The target is a transcription regulator PadR N-terminal domain-containing protein from Actinomycetota.

Target sequence: MAKHDAQIARQVVLALIVHQPRHGWALHEELAPLSEIGRAFTLSRQLVYRAIDTLETDGLVKRAVPKDGGGADKVIISPTAAGKKVASQWLNQPVMHLRDVRTELVVKIMLRDRFGLQLQEFLSTQRDVFEPLIAAINKEDSHSPVDAWRRESASAVKRYLTRLEREAH

Starting binder: MTLEEFEEMQEEFLRRQLEPSFDAFKRYIQRLKEKLGLSQDEVNFLGDIAAAEVMKKEKKFQKFFKKVKEIFKRKNQ

Structure prediction before any mutation:
């Protein structure tokens, strides 16, 4: 799913830029393997810069010199109005598939928490989206290794969201 | 930092790097930060220039080293 991973990468990079305009170099440090966010969603420097280029082409970010910054060589990446809207929409949207929990959902929750965004209602909405999916998995009466994995994963997701909802109050 | 030390550090980097990686540039920029007292903004700026040249598969990294030399001159006046 390289296309899906590239879309997630663009949304994460965009959300970080909207939260704080900065250099791509500094942005990658937040997505490196040992960083807080990087433990949930790691992105190579090549992929970070590729995401920035795509976001610029799509009109969601721009390279700009800060108004009160240093000389003309100090260029940072800033969001456009369209970029702010896209980032907000993505941060508010629940993920639609259980397979996206480890990558997209976990990082989305971390970003919401870091940015001071409301978390309890988002988690409740996310649980509501997943309830019928988890119920369907629990109705399966096969004991194949893939079905066992699906059931264990669904249970873990349910426990995860329940725990986070308790901690968010 | 003397001009000779600066030039030796640059030559060593180029000699050791047949195809410089992002990590090689990160280590080089950190050594520059320590030797020249770079601000975090200068580190980030140099990092973005290095990254652009790596993404374009530049062989000589002329833009990066030109900016490093400009910073060296400013800090050693």
């Amino acid at each position: 799913m390289a296309k899906h991973d590239a879309q997630i990468a663009r949304q994460v990079v965009l959300a970080l830029i909207v939260h704080q305009p900065r250099h791509g170099w500094a942005l990658h440090e937040e997505l490196a393997p040992l960083s807080e966010i990087g433990r949930a969603f790691t992105l190579s420097r090549q992929l970070v810069y590729r995401a920035i280029d795509t976001l610029e082409t799509d009109g969601l970010v721009k390279r700009a010199v800060p108004k009160d910054g240093g000389g003309a060589d100090k260029v940072i990446i800033s969001p456009t109005a369209a970029g702010k809207k896209v980032a907000s929409q993505w941060l508010n949207q629940p993920v639609m598939h259980l397979r996206d929990v480890r990558t997209e959902l976990v990082v989305k929750i971390m970003l919401r928490d870091r940015f001071g965004l409301q978390l309890q209602e988002f988690l409740s909405t996310q649980r509501d989206v997943f309830e019928p999916l988890i119920a369907a998995i629990n109705k399966e009466d096969s004991h194949s290794p893939v079905d066992a994995w699906r059931r264990e994963s669904a249970s873990a997701v349910k426990r995860y969201l329940t725990r986070l909802e308790r901690e968010a109050h | 930092m003397t001009l000779e030390e600066f030039e030796e550090m640059q030559e060593e980097f180029l000699r050791r790097q047949l195809e410089p990686s992002f990590d090689a540039f990160k280590r080089y920029i950190q050594r520059l930060k320590e030797k020249l007292g770079l601000s975090q903004d200068e580190v980030n700026f140099l990092g973005d220039i290095a990254a652009a040249e790596v993404m374009k598969k530049e062989k000589k990294f002329q833009k990066f080293f030109k900016k490093v030399k400009e910073i060296f001159k400013r800090k050693n006046q």

All structures and binding effects described here are computed predictions, not measurements.

## Variant 1: R15E, F45Y, K57I

F45, in the binder's second helix, rests against target D73, while R15 and K57 make no lasting contact. These mutations are predicted to raise binding greatly, and the variant becomes the parent sequence for further changes. Y45 lies against target A72, E15 grazes target Q46, and I57 stays free. The first helix gains contacts with target S44, Q46 and R50, perhaps because R15E suits this arginine-bearing patch, though no mutation is tested alone.

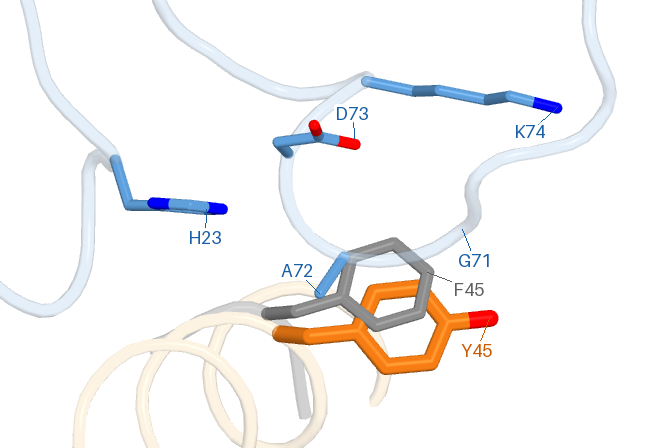
F45Y near target H23, A72 and D73, with the old side chain gray, the new one orange and target residues blue. These views use one predicted model apiece and draw its polar contacts as dashes; the description keeps to bonds found in a majority of the models.

## Variant 2: N44Y, A51G

In the second helix, N44 touches target H23 and A51 touches target Y49. This variant underperforms the parent sequence in predicted binding and is dropped. Y44 adds contact with target W25 and A26 and hydrogen-bonds to E29, but G51 hardly reaches target Y49. Losing alanine's methyl group, which also stabilizes helices, may outweigh the gain.

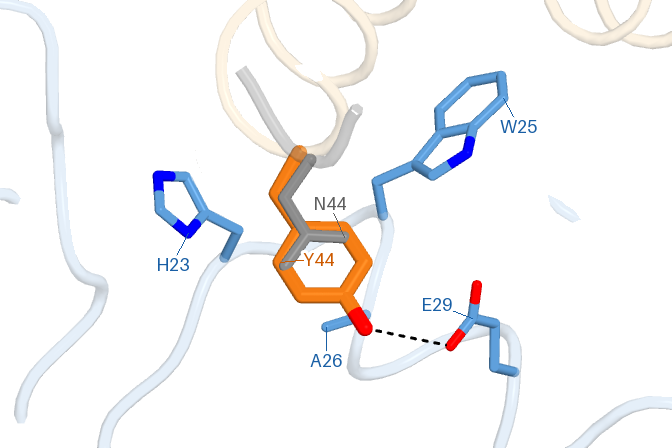
N44Y beside target H23, W25, A26 and E29.

## Variant 3: E15Y, L18F, D41E

E15 grazes target Q46, L18 rests on it, and D41 has no lasting contact. The variant is predicted to associate far less readily than the parent sequence. No reliable complex emerges, possibly because the aromatic rings crowd target Q46.

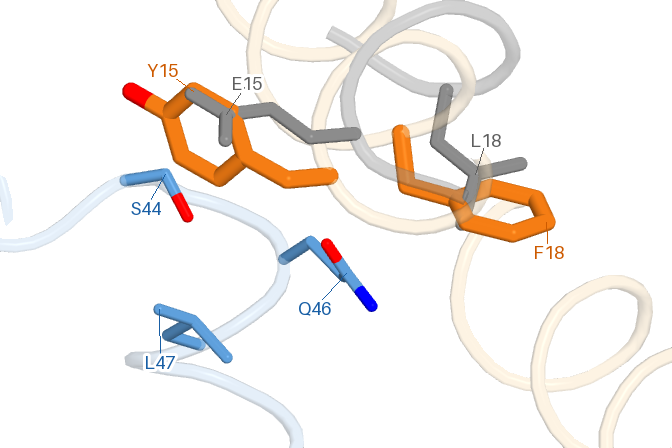
L18F and E15Y, laid onto the parent pose, near target S44, Q46 and L47.

## Variant 4: L14F, E19L

L14 brushes target Q46 and R50. E19 lies against target S44 and hydrogen-bonds to the backbone of R45 and Q46. Predicted binding deteriorates sharply, and the binder's placement is uncertain. A plausible cause is that leucine cannot accept the hydrogen bonds that glutamate does.

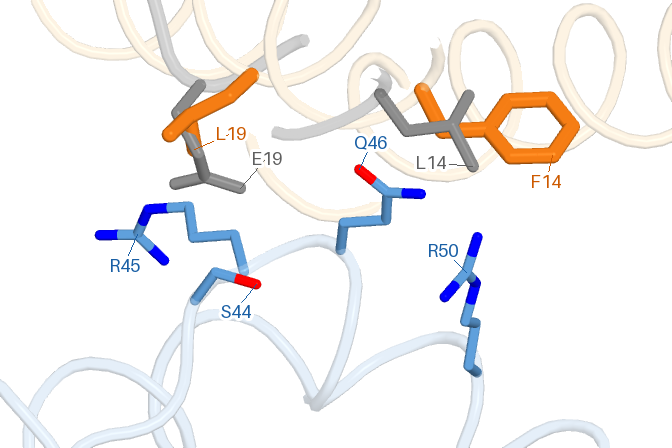
E19L and L14F near target S44, R45, Q46 and R50.

## Variant 5: E19W, A51Y

E19 holds the target backbone, and A51 sits against target Y49. Introducing these mutations is expected to lower binding greatly. No dependable pose results. Tryptophan cannot mimic a carboxylate, and tyrosine may be too large for alanine's niche.

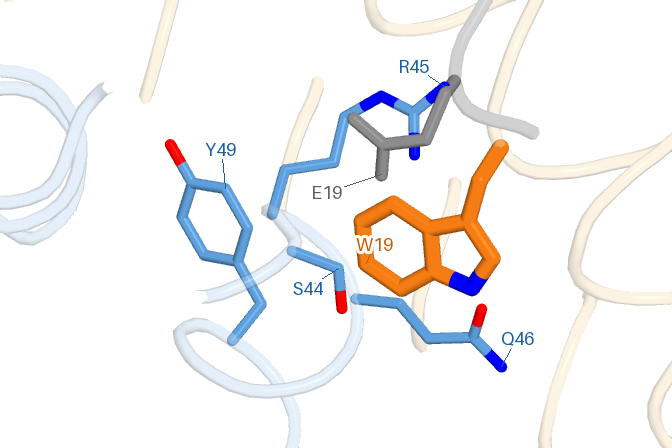
E19W near target S44, R45, Q46 and Y49.

## Variant 6: E19N, K26I, Q62Y

Besides the backbone-binding E19, this changes K26, which touches target W25 near the like-charged R45, and Q62, which skims target R50. The variant falls far behind the parent sequence in predicted binding, with no credible pose. Asparagine is polar but may lack the reach and charge needed at position 19, though the other mutations could contribute.

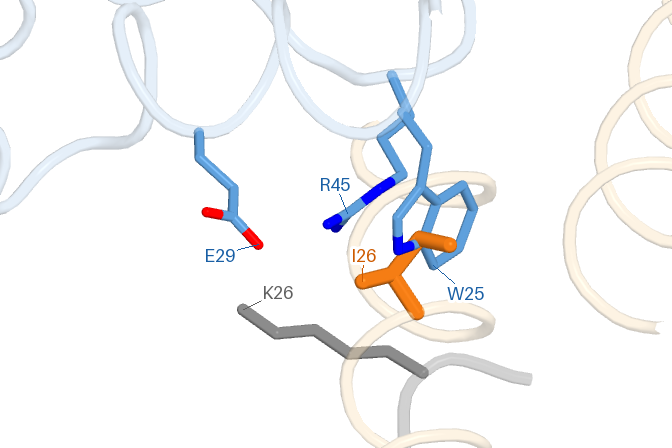
K26I, laid onto the parent pose, near target W25, E29 and R45.

## Variant 7: E19S, V43F, D48W

E19 changes along with V43, which brushes target W25, and D48, which touches target H23 and hydrogen-bonds to Y49 and the W25 backbone. The variant is predicted to associate far less readily, and its position is unresolved. Removing the carboxylates probably costs each helix a polar anchor.

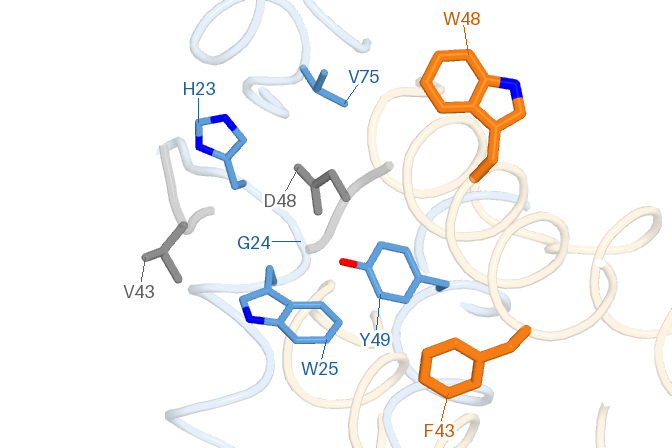
D48W and V43F, laid onto the parent pose, near target H23, W25 and Y49.

## Variant 8: L18A, E19L, Y45S

L18, E19 and Y45 rest against target Q46, S44 and A72, respectively. Predicted binding deteriorates severely, leaving no trustworthy pose. The smaller side chains likely give up packing surface. Every E19 replacement has now accompanied a large predicted loss, although always alongside other mutations.

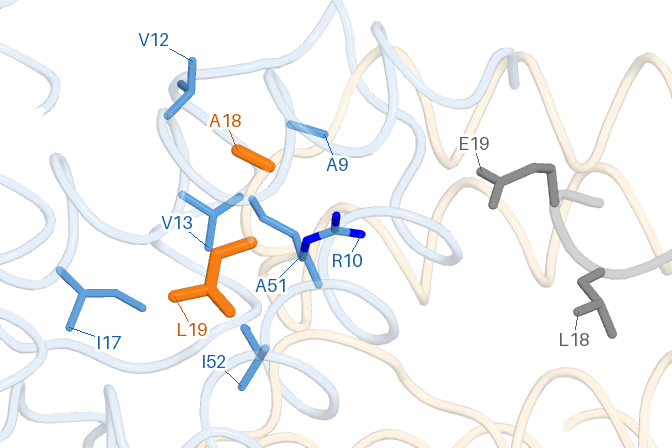
E19L and L18A, laid onto the parent pose, with target residues including A9, R10, V12 and V13.

## Variant 9: S21I, N44Y

S21 has no lasting contact, and N44 touches target H23. Introducing this pair is predicted to raise binding, making it the new parent sequence. Y44 again spreads over target H23, W25 and A26 and hydrogen-bonds to E29, while I21 stays off the target. The ring and hydroxyl seem to suit this partly aromatic, partly acidic patch, casting suspicion on A51G in variant 2. An indirect benefit from S21I remains possible.

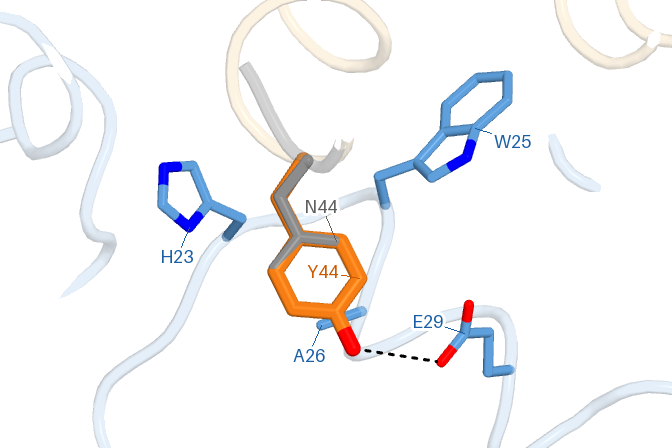
N44Y with target H23, W25, A26 and E29.

## Variant 10: G47M, K69E

G47 lies just within reach of target W25 and Y49, and K69 makes no lasting contact. The variant underperforms the parent sequence in predicted binding. M47 presses against target W25 and E69 stays free, but binder E58 loses its hydrogen bond to target Q46. Bulk at position 47 may nudge the second helix out of place.

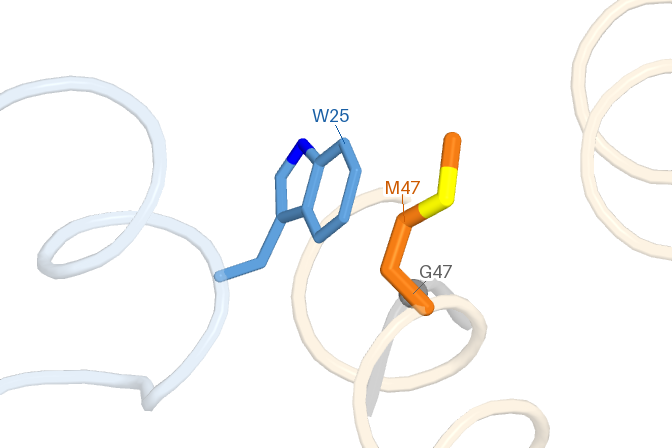
G47M beside target W25.

## Variant 11: F22D, D41I, Y45T

F22 nestles among target W25, R45, Q46 and Y49. D41 skims target H23, and Y45 lightly contacts target H23, G71, A72 and V75. The variant is predicted to associate far less readily, with no reliable pose. Burying a charge where a phenyl ring sat is the likeliest problem.

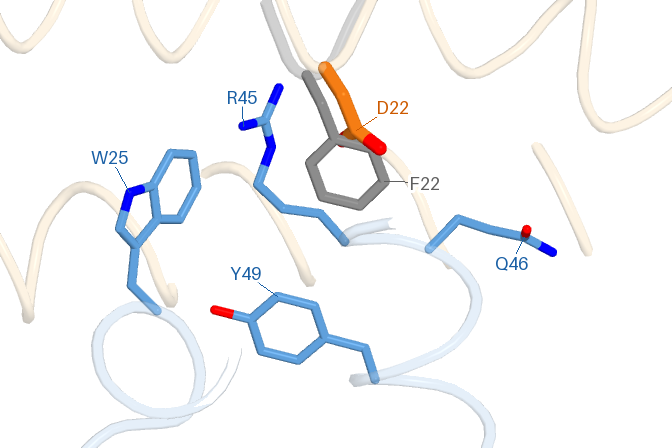
F22D among target W25, R45, Q46 and Y49.

## Variant 12: K26E, E58D

K26 touches target W25 but brings a positive charge close to R45. E58 hydrogen-bonds to target Q46 and forms a salt bridge with R50. Predicted binding improves, and this becomes the parent sequence. E26 keeps the W25 contact and forms a salt bridge with target R45, while D58 preserves the interactions of E58. Binder E15 also gains a hydrogen bond to target S44. Turning repulsion into attraction is a likely, though not isolated, explanation.

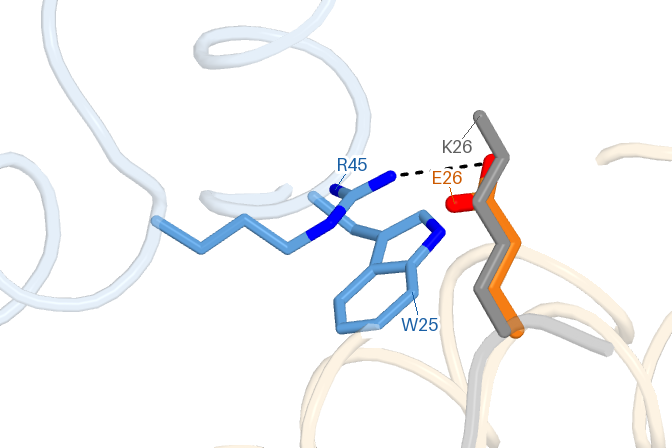
K26E beside target W25 and R45.

## Variant 13: Q17I, G47M, I49E

Q17 has no lasting contact, G47 skims target W25 and Y49, and I49 rests on target D73. These mutations are expected to lower binding greatly. I17 stays free, M47 meets target W25, and E49 loses touch with D73, possibly through charge repulsion. Binder F22 also parts from target Y49, consistent with methionine wedging the surfaces apart.

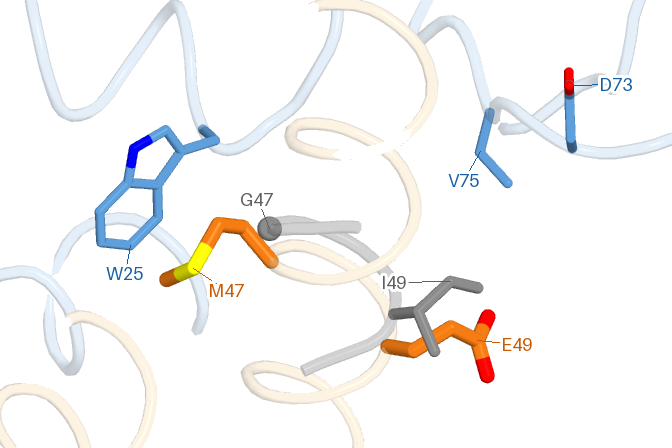
G47M and I49E near target W25, D73 and V75.

## Variant 14: L18I, F22N

L18 rests on target Q46, and F22 fills the space among target W25, R45, Q46 and Y49. The variant trails the parent sequence by a wide margin in predicted binding. I18 keeps its contact, but N22 reaches only target R45. As with F22D, a small polar group seems unable to replace the ring between the target's aromatics.

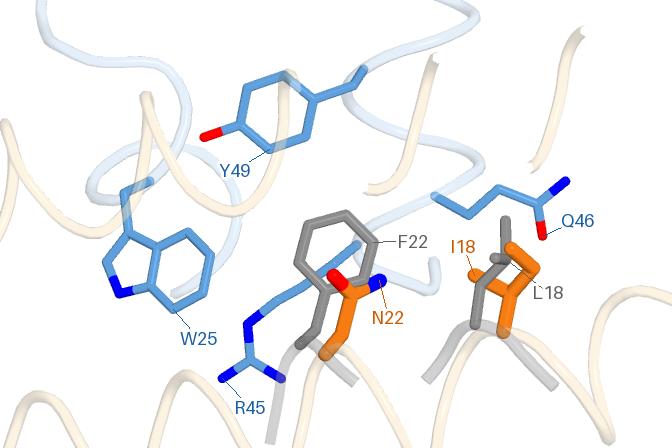
F22N and L18I near target W25, R45, Q46 and Y49.

## Variant 15: Q40K, A51G

Q40 grazes target E29, and A51 sits against target Y49. The variant is predicted to associate less readily than the parent sequence. K40 finds no steady partner, and G51 again largely loses target Y49. Together with variants 2 and 5, this suggests that position 51 wants a small side chain.

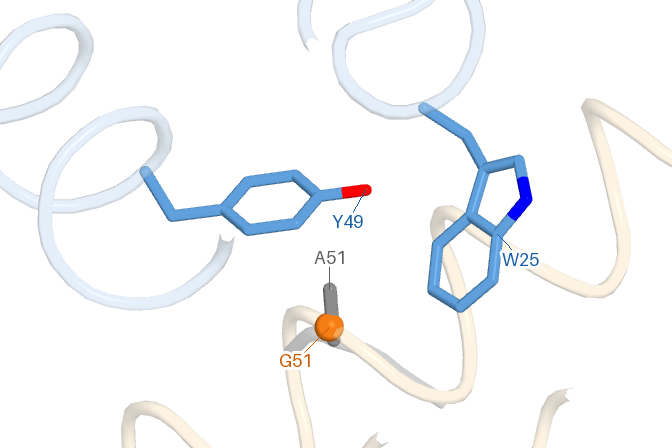
A51G near target W25 and Y49.

## Variant 16: D48Y, M55Q

D48 touches target V75 and hydrogen-bonds to H23, Y49 and the backbone of G24 and W25. M55 lies across target Q46, Y49 and R50. Predicted binding deteriorates sharply. Y48 retains only the V75 contact, and Q55 only target Y49, gaining a hydrogen bond to its backbone. The loss of aspartate's compact hydrogen-bond network probably matters most.

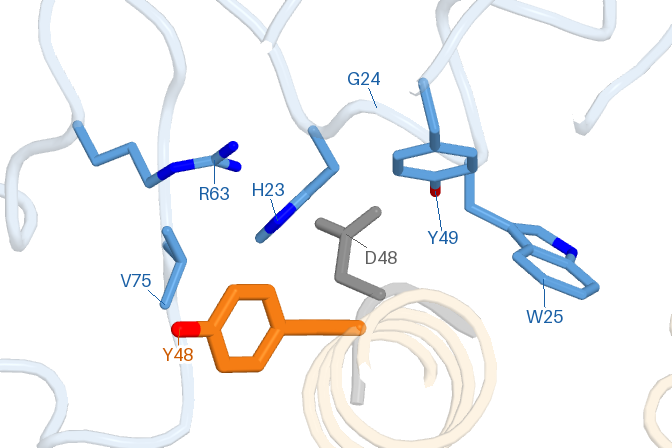
D48Y near target H23, G24, W25, Y49 and V75.

## Variant 17: L14Q, E26K

L14 brushes target Q46 and R50, and E26 pairs with target R45. Introducing these mutations is predicted to lower binding. Q14 makes the same light contacts, while K26 again sets like charges together, supporting the reading of variant 12. Binder E11 also loses its salt bridge to target R50, so L14Q may share the cost.

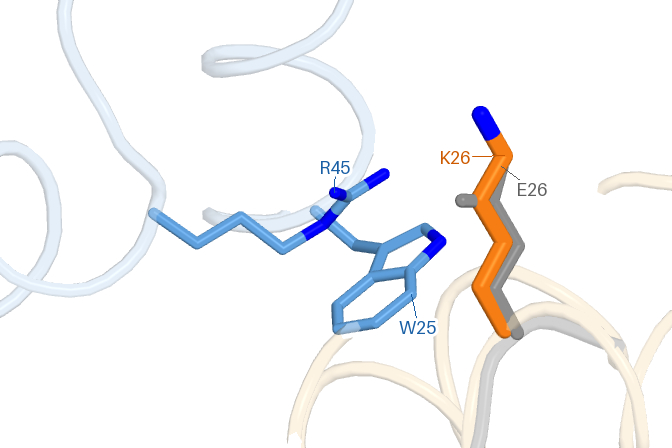
E26K beside target W25 and R45.

## Variant 18: G47L, D48L

G47 skims target W25 and Y49, next to the hydrogen-bond network of D48. This variant falls far short of the parent sequence in predicted binding, and no dependable pose is found. Leucine cannot form those bonds, and at position 47 it may crowd the target as methionine seemed to.

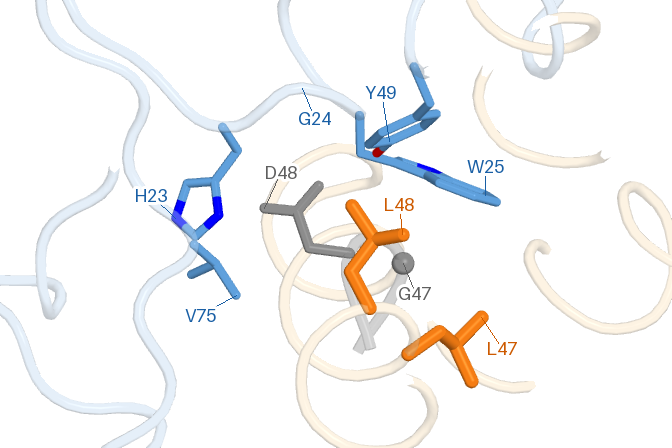
D48L and G47L, laid onto the parent pose, near target H23, G24, W25 and Y49.

## What the predictions favor

The best design is variant 12, carrying R15E, S21I, K26E, N44Y, F45Y, K57I and E58D. It is predicted to bind far better than the starting binder, with a confidently modelled interface.

Final binder: MTLEEFEEMQEEFLERQLEPIFDAFERYIQRLKEKLGLSQDEVYYLGDIAAAEVMKIDKKFQKFFKKVKEIFKRKNQ

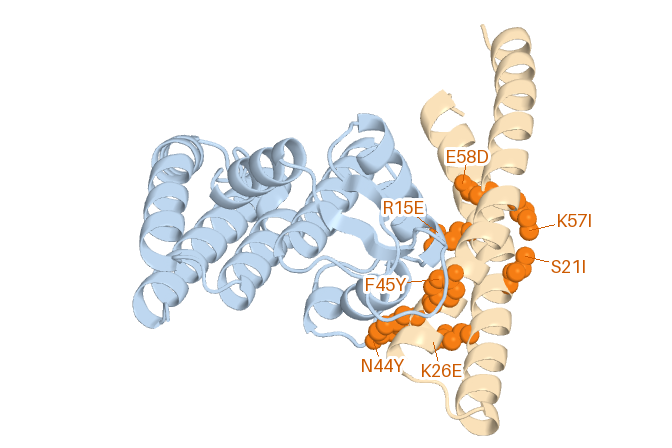
The final complex, with the target pale blue, the binder pale orange and side chains that differ from the start as orange spheres.

On the binder's first helix, the predictions favor an aromatic F22 between target W25 and Y49, and a nonpolar L18 against target Q46. Acidic residues surround them: E19 holds the target backbone at R45 and Q46, E15 hydrogen-bonds to target S44, and E11 and E26 pair with target R50 and R45, respectively.

On the second helix, they favor D48 as the hydrogen-bonding anchor for target H23, G24, W25 and Y49. Y44 reaches target E29, while Y45 and I49 meet the target loop around D73. Small G47 and A51 appear to allow a close approach, M55 covers target Y49, and D58 pairs with target R50. The contacts do not explain what I21 or I57 contributes, if anything.

Although the mutations were only tested in combination, the predictions argue against replacing E19, F22 or D48, adding bulk at binder positions 47 or 51, or trimming A51 to glycine. They also disfavor a positive charge beside target R45 and a negative one beside target D73.